Binder variants against a Tol-pal system-associated acyl-CoA thioesterase

Target, the thioesterase from Rhodospirillaceae: MGEVRDGWHRLPLRVIYADTDAGGVVYHANYLNFAERARTEMLRAVGIVPQKLYDEDGTLFVVRSAEIDYRAPARLDDALEVRSRVTRFGGASLEIEQQVWRWEHTDSRHLVTILVRLVCVDPQFSPQRVPDRVRDACAPYDATRPEGK

Starting design, a minibinder: MPDFFDLWRAMRRLVRRFLDRPEFPPPDPRERYFRAPLSPNTVAEFRVSRTPDGFLRVRIELIHPRFERQ

In silico complex, binder last:
């Protein structure tokens, strides 16, 4: 679900009542839900299914850290686009930049940035190398490539 | 699967607790720093600040023995 364009995975979504407080403002925490859904769809779009990755490769990605910049709120019935890209592959880690945008009449507006650091772990929760098939599959999203590499 | 699997949900619960549930007095977002235990082996380090452009910034880092440098 979603599309890949210009190095970003782009997931459209609509803000619903469940996302908002009584005043129709999206809860701060619910941007993390949007981000999680977008990361799942980003991987599925390139053939990586998290449950299959675990079942077949013994590989799990866990979040080590997140930095969230809340620039402006989303509100009930807003049409959003979550944009996701990889900003770094480490040996056992992966950094993903995610941006929440709202479609407006003539343009779009940047509401939130989320920088996520993931660690690849085995079933014993020990860091392990990111599988090559994940690195290779995510090449379309890799902001560090390839203009010079 | 170990119970640490869902650390993202734990992060989300902390954000909800401290930013989406008004307390009296509400947290000052400019210089807020604290730690919250998530499990026996995992502590979340939570930091609220402002960006240079004045936007609310939240940092959450999970501290777990397996994530320390070898």

All structures and effects on binding described here were computed, not measured in an experiment.

1. With T51V, L56R, V58A and I60F, the binder was expected to bind less avidly than the starting design, which remained the current lead. Strand positions 56, 58 and 60 kept their backbone hydrogen bonds to the target, and position 51 contributed little in either form. Alanine 58, however, no longer packed on target I68 and Y70, a plausible cost, although no edit was isolated.

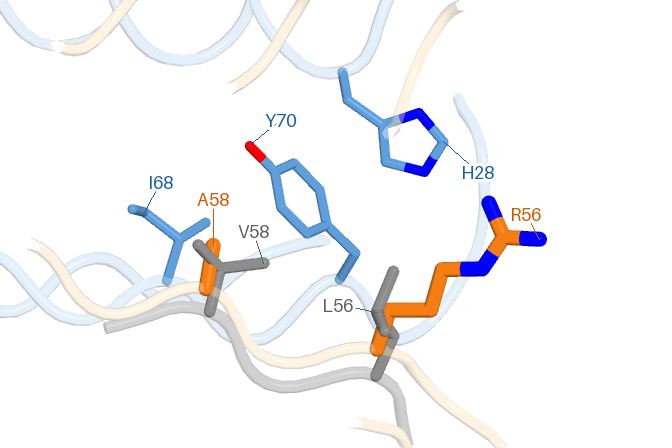
V58A and L56R near target H28, I68 and Y70, with old side chains gray, new ones orange and target residues blue. Dashes in these pictures mark polar contacts in a single prediction; only those that persist from model to model count as bonds in the text.

2. The next variant carried L19S, D20Y and R57K and was predicted to bind far more weakly than the current lead. On the binder's helix, D20 had hydrogen-bonded to target H28 and A29, whereas tyrosine only packed on target Y27. Serine 19 scarcely reached target H28, where leucine had packed. Lysine 57 kept a salt bridge to target E67 but lost the one to D69. Any of these losses could have contributed.

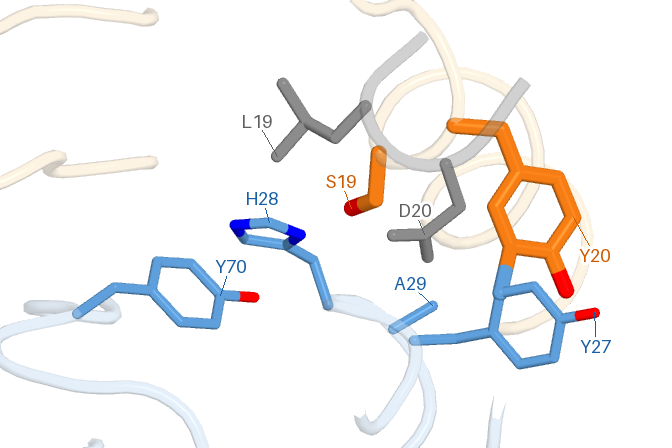
D20Y and L19S near target Y27, H28, A29 and Y70.

3. F67L was set against the current lead, and the predicted advantage went to the variant, which replaced it. In this binder loop, phenylalanine had packed on target V62, R64, V119 and F125. Leucine retained R64 and F125, while binder Q70 came to rest on target V119. The smaller side chain may have let the tail settle better, but the contacts alone did not explain the gain.

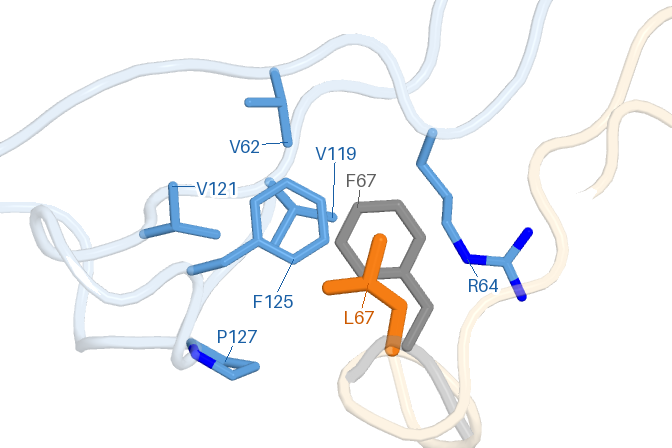
F67L among target V62, R64, V119, V121, F125 and P127.

4. Together, F4P, D6E, P22Y and E23P improved predicted binding and were carried forward. Phenylalanine 4 had packed on target L60, P123 and F125; proline, which is well suited to the start of a helix, lay on L60 and V62. Binder P2 moved onto target F125, and binder W8 gained a hydrogen bond to target E36. The other edited positions made no steady contact, and the credit could not be assigned to one edit.

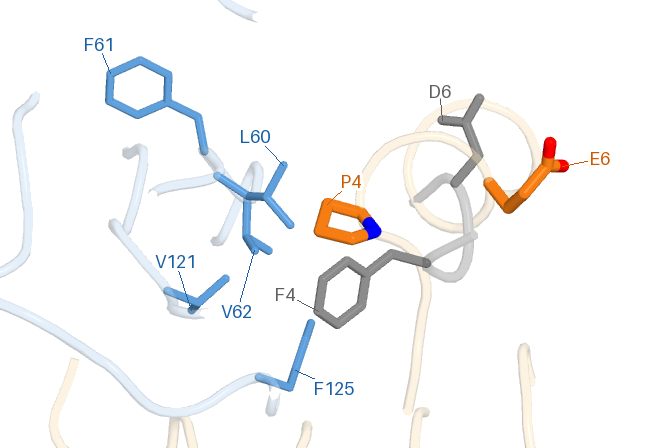
F4P and D6E, with the old binder laid onto the new pose, near target L60, V62 and F125.

5. F55L had no appreciable effect on modelled binding, and the current lead stood. Leucine packed on target R71 as phenylalanine had, suggesting that this binder strand position did not need an aromatic ring.

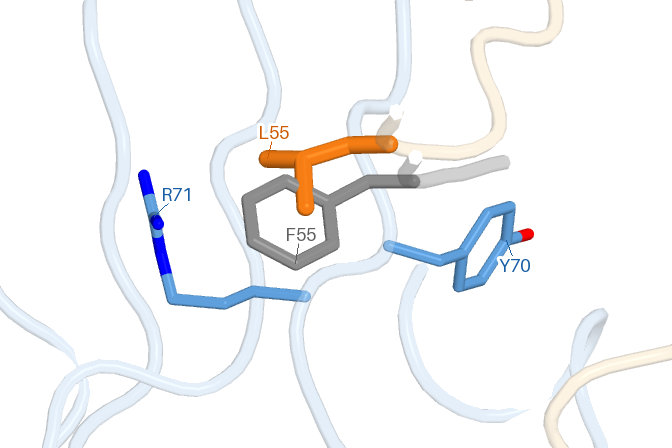
F55L beside target Y70 and R71.

6. The binder with F55T, R57S, V58L and E61D was expected to bind about as avidly as the current lead, which was kept. Serine 57 traded salt bridges with target E67 and D69 for a hydrogen bond to D69. Leucine 58 held target I68 but not Y70, which threonine 55 now touched, and aspartate 61 preserved the salt bridge to target R64. The strand seemed tolerant, although gains and losses may have cancelled.

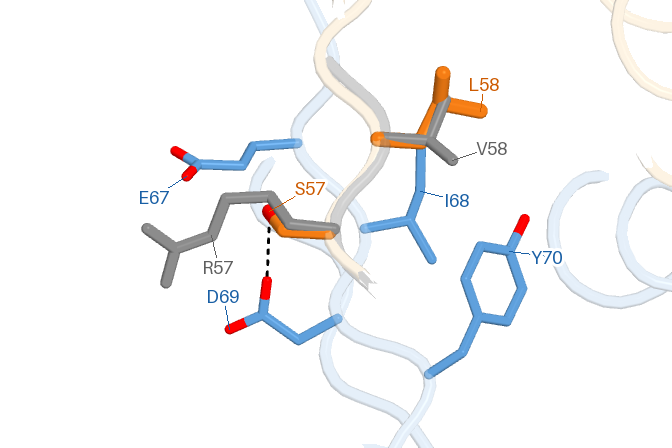
V58L and R57S along target E67, I68, D69 and Y70.

7. A variant combining R12K, D20S and R66A was predicted to bind about as strongly as the current lead and was not adopted. Like arginine, lysine 12 packed on target L32, hydrogen-bonded to N33 and formed a salt bridge with E36. Binder D20 by now only grazed target Y27, so serine had little to lose. Alanine 66 gave up the loop's hydrogen bonds to target Q124 and S126 without an evident net penalty.

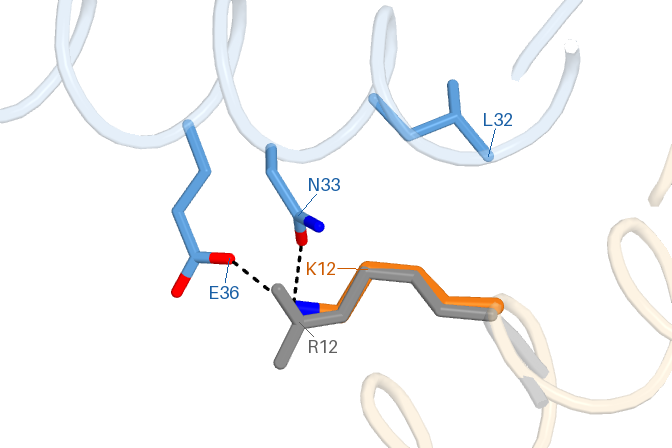
R12K beside target L32, N33 and E36.

8. Between D20T and the current lead, the prediction was a tie, and the edit was dropped. Threonine, like aspartate, merely brushed target Y27, consistent with a peripheral role for binder position 20 in this pose.

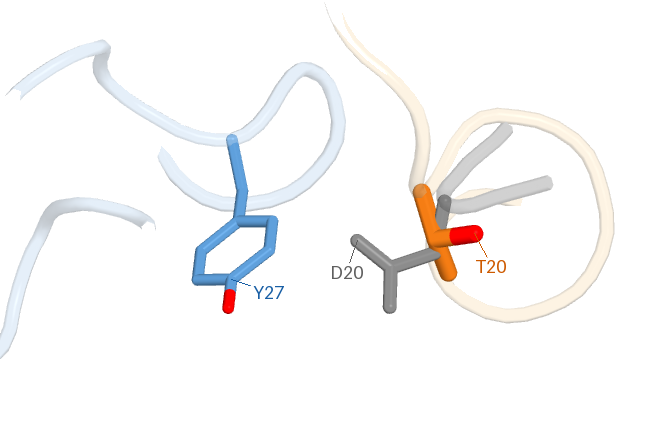
D20T near target Y27.

9. The combination of F24Y, F55Y, L56F and R57I impaired predicted binding. In the binder's loop, tyrosine 24 lost phenylalanine's contact with target H28, keeping Y70 and adding A72 and P73. Tyrosine 55 still packed on target R71, and phenylalanine 56 reached H28. Isoleucine 57 lay against target E67 and D69 but could not pair with their charges. A nonpolar group beside these carboxylates, or the shifted ring at 24, may have been responsible.

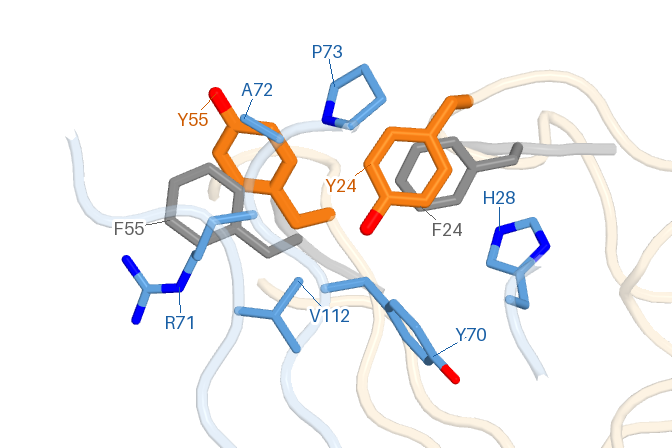
F24Y and F55Y near target H28, Y70, R71, A72 and P73.

10. The joint effect of P4L, L19N, F24Q and F55K was computed to be strongly unfavorable. Leucine 4 kept target L60 but lost V62, while lysine 55 stayed on target R71. Binder L19 and F24 had both packed on target H28 and Y70. Their replacements hydrogen-bonded elsewhere, asparagine to target A29 and N30 and glutamine to target D21. These bonds apparently did not make up for the lost packing on the two rings.

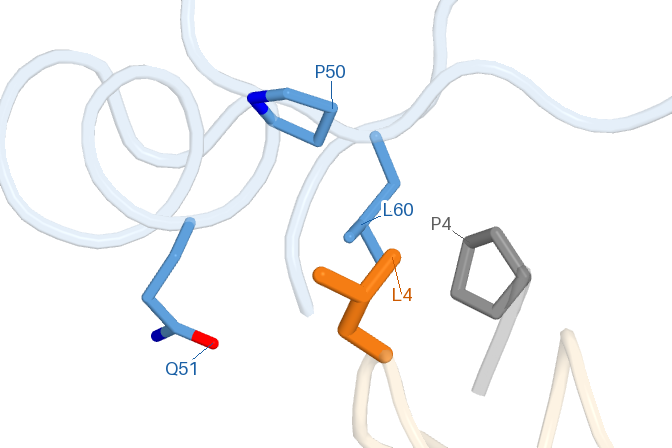
P4L, with the old binder laid onto the new pose, near target P50, Q51 and L60.

11. With F24R, E61F, L62R and Q70M, the binder was expected to bind less avidly than the current lead. Arginine 24 had no steady contact in place of the packing on target H28 and Y70, and phenylalanine 61 forfeited the salt bridge to target R64. Arginine 62 added contacts with target V63 and F125, and methionine 70 with target A92. The losses seemingly outweighed these additions, though their shares were unresolved.

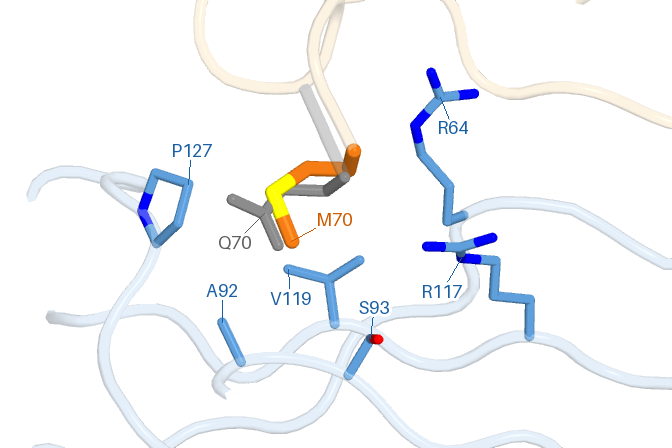
Q70M among target R64, A92, S93, R117, V119 and P127.

12. L62W alone was predicted to weaken binding relative to the current lead. Tryptophan preserved the binder strand's backbone bonds and packing with target R64 and added a hydrogen bond to the backbone of target V63. These contacts did not account for the decline; the bulky ring may simply have fitted poorly at the strand's end.

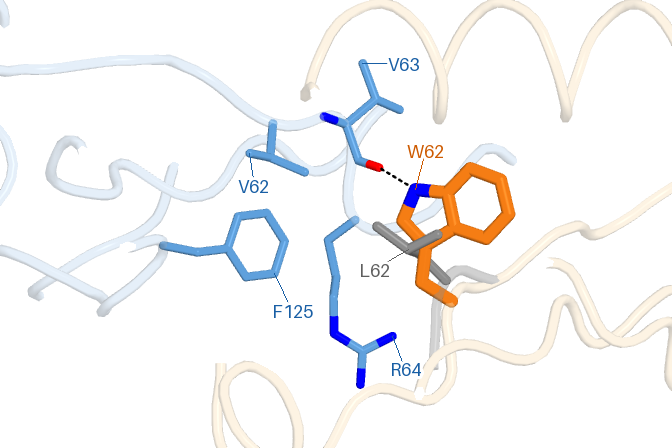
L62W near target V62, V63, R64 and F125.

13. R59N drew level with the current lead in predicted binding and was not retained. Asparagine packed on target E67 where arginine had formed a salt bridge. That bridge appeared dispensable, perhaps because binder R57 could pair with the same glutamate.

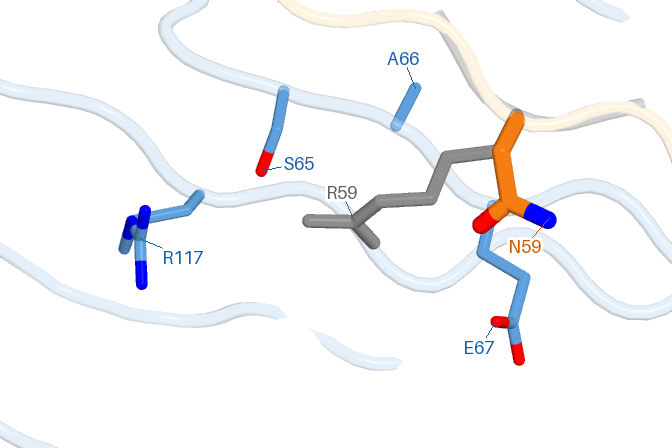
R59N near target S65, A66, E67 and R117.

14. L56F made no real difference to predicted binding, so leucine stayed. Phenylalanine kept the backbone bond and packing with target Y70 and also reached H28, while binder L19 lost contact with target Y70. This neutral result suggested that the decline in variant 9 involved its other edits.

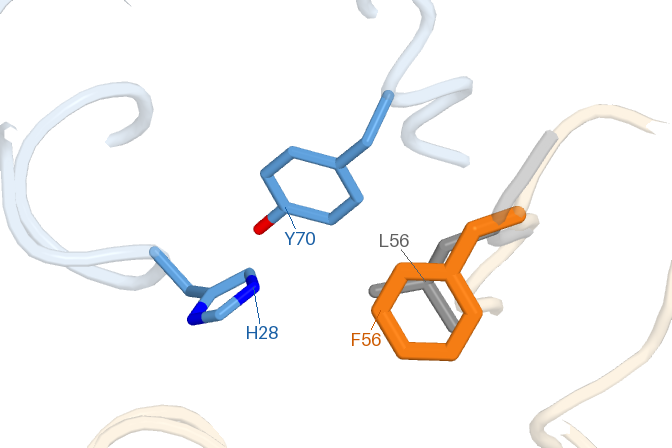
L56F beside target H28 and Y70.

15. R12K, L19A and D20S together had a favorable computed effect, and this variant became the current lead. Lysine 12 retained arginine's contacts with target L32, N33 and E36, and serine 20 only skimmed target H28. Alanine 19 gave up target Y70 but packed on H28 and hydrogen-bonded to it through the binder's backbone. Variant 7 had shared R12K and D20S and had tied, which pointed toward L19A, perhaps by allowing a closer approach. That variant also carried R66A, however, so the attribution remained uncertain.

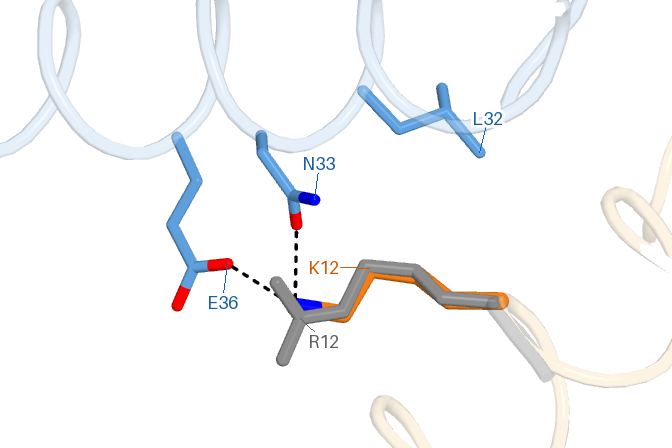
R12K with target L32, N33 and E36.

16. The binder with K12Y, F24L and E61F was expected to bind far less avidly than the current lead. Tyrosine 12 packed on target A29, abandoning L32, the hydrogen bond to N33 and the salt bridge to E36. Phenylalanine 61 lost the salt bridge to target R64. Leucine 24 held target H28 and Y70 but fell short of A72 and P73. Removing charge pairs on both helix and strand while shrinking the loop's contact plausibly explained so large a decline.

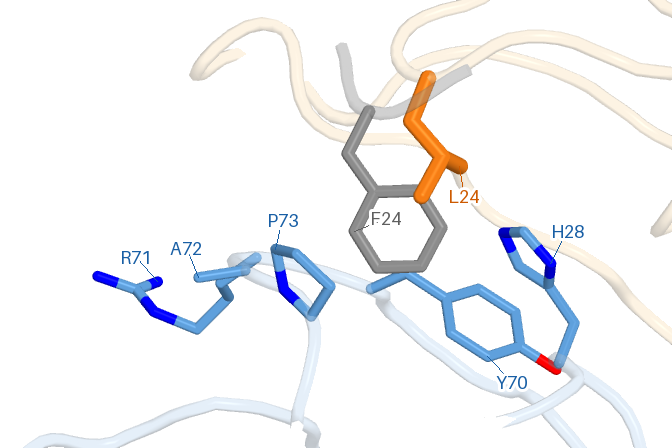
F24L near target H28, Y70, R71, A72 and P73.

The best design overall was variant 15, which carried F4P, D6E, R12K, L19A, D20S, P22Y, E23P and F67L. It was predicted to bind far better than the starting design, with a confidently modelled interface.

Final design: MPDPFELWRAMKRLVRRFASRYPFPPPDPRERYFRAPLSPNTVAEFRVSRTPDGFLRVRIELIHPRLERQ

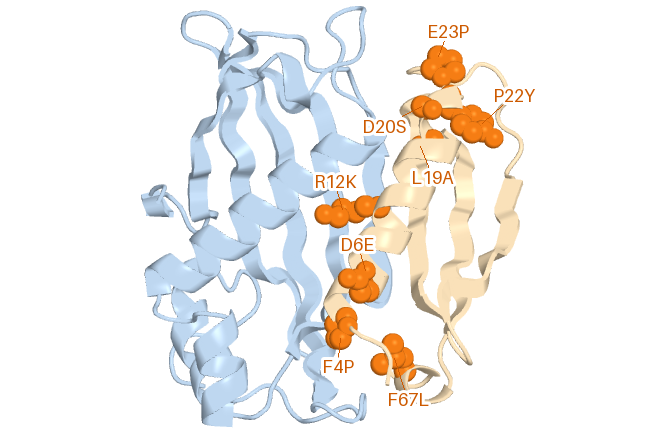
The whole final complex, with the target pale blue, the binder pale orange and side chains that differ from the start as orange spheres.

The predictions favored a binder strand, positions 56 to 62, paired through its backbone with the target strand from R64 to Y70. Its side chains suited the target when they offered an aliphatic group at 58 for target I68 and Y70 and an acid at 61 for target R64. Arginine at 57 complemented target E67 and D69, although serine was tolerated in one combination. Binder positions 55, 56 and 59 accepted single edits with little predicted effect.

On the binder's helix, the favored design placed W8 on target L32, V63 and A66, a lysine at 12 against target N33 and E36, and a small nonpolar residue at 19 against target H28. In the following loop, binder F24 covered target H28, Y70, A72 and P73. Near the ends of the chain, binder P4 rested on target L60 and V62, and leucine was preferred to phenylalanine at 67, beside target R64 and F125.

The predictions argued most directly against tryptophan at binder position 62. They also disfavored every variant that replaced F24, made position 19 polar, shrank 58 to alanine, or put an aromatic ring in place of the charge at 12 or 61, though each of those edits came with others.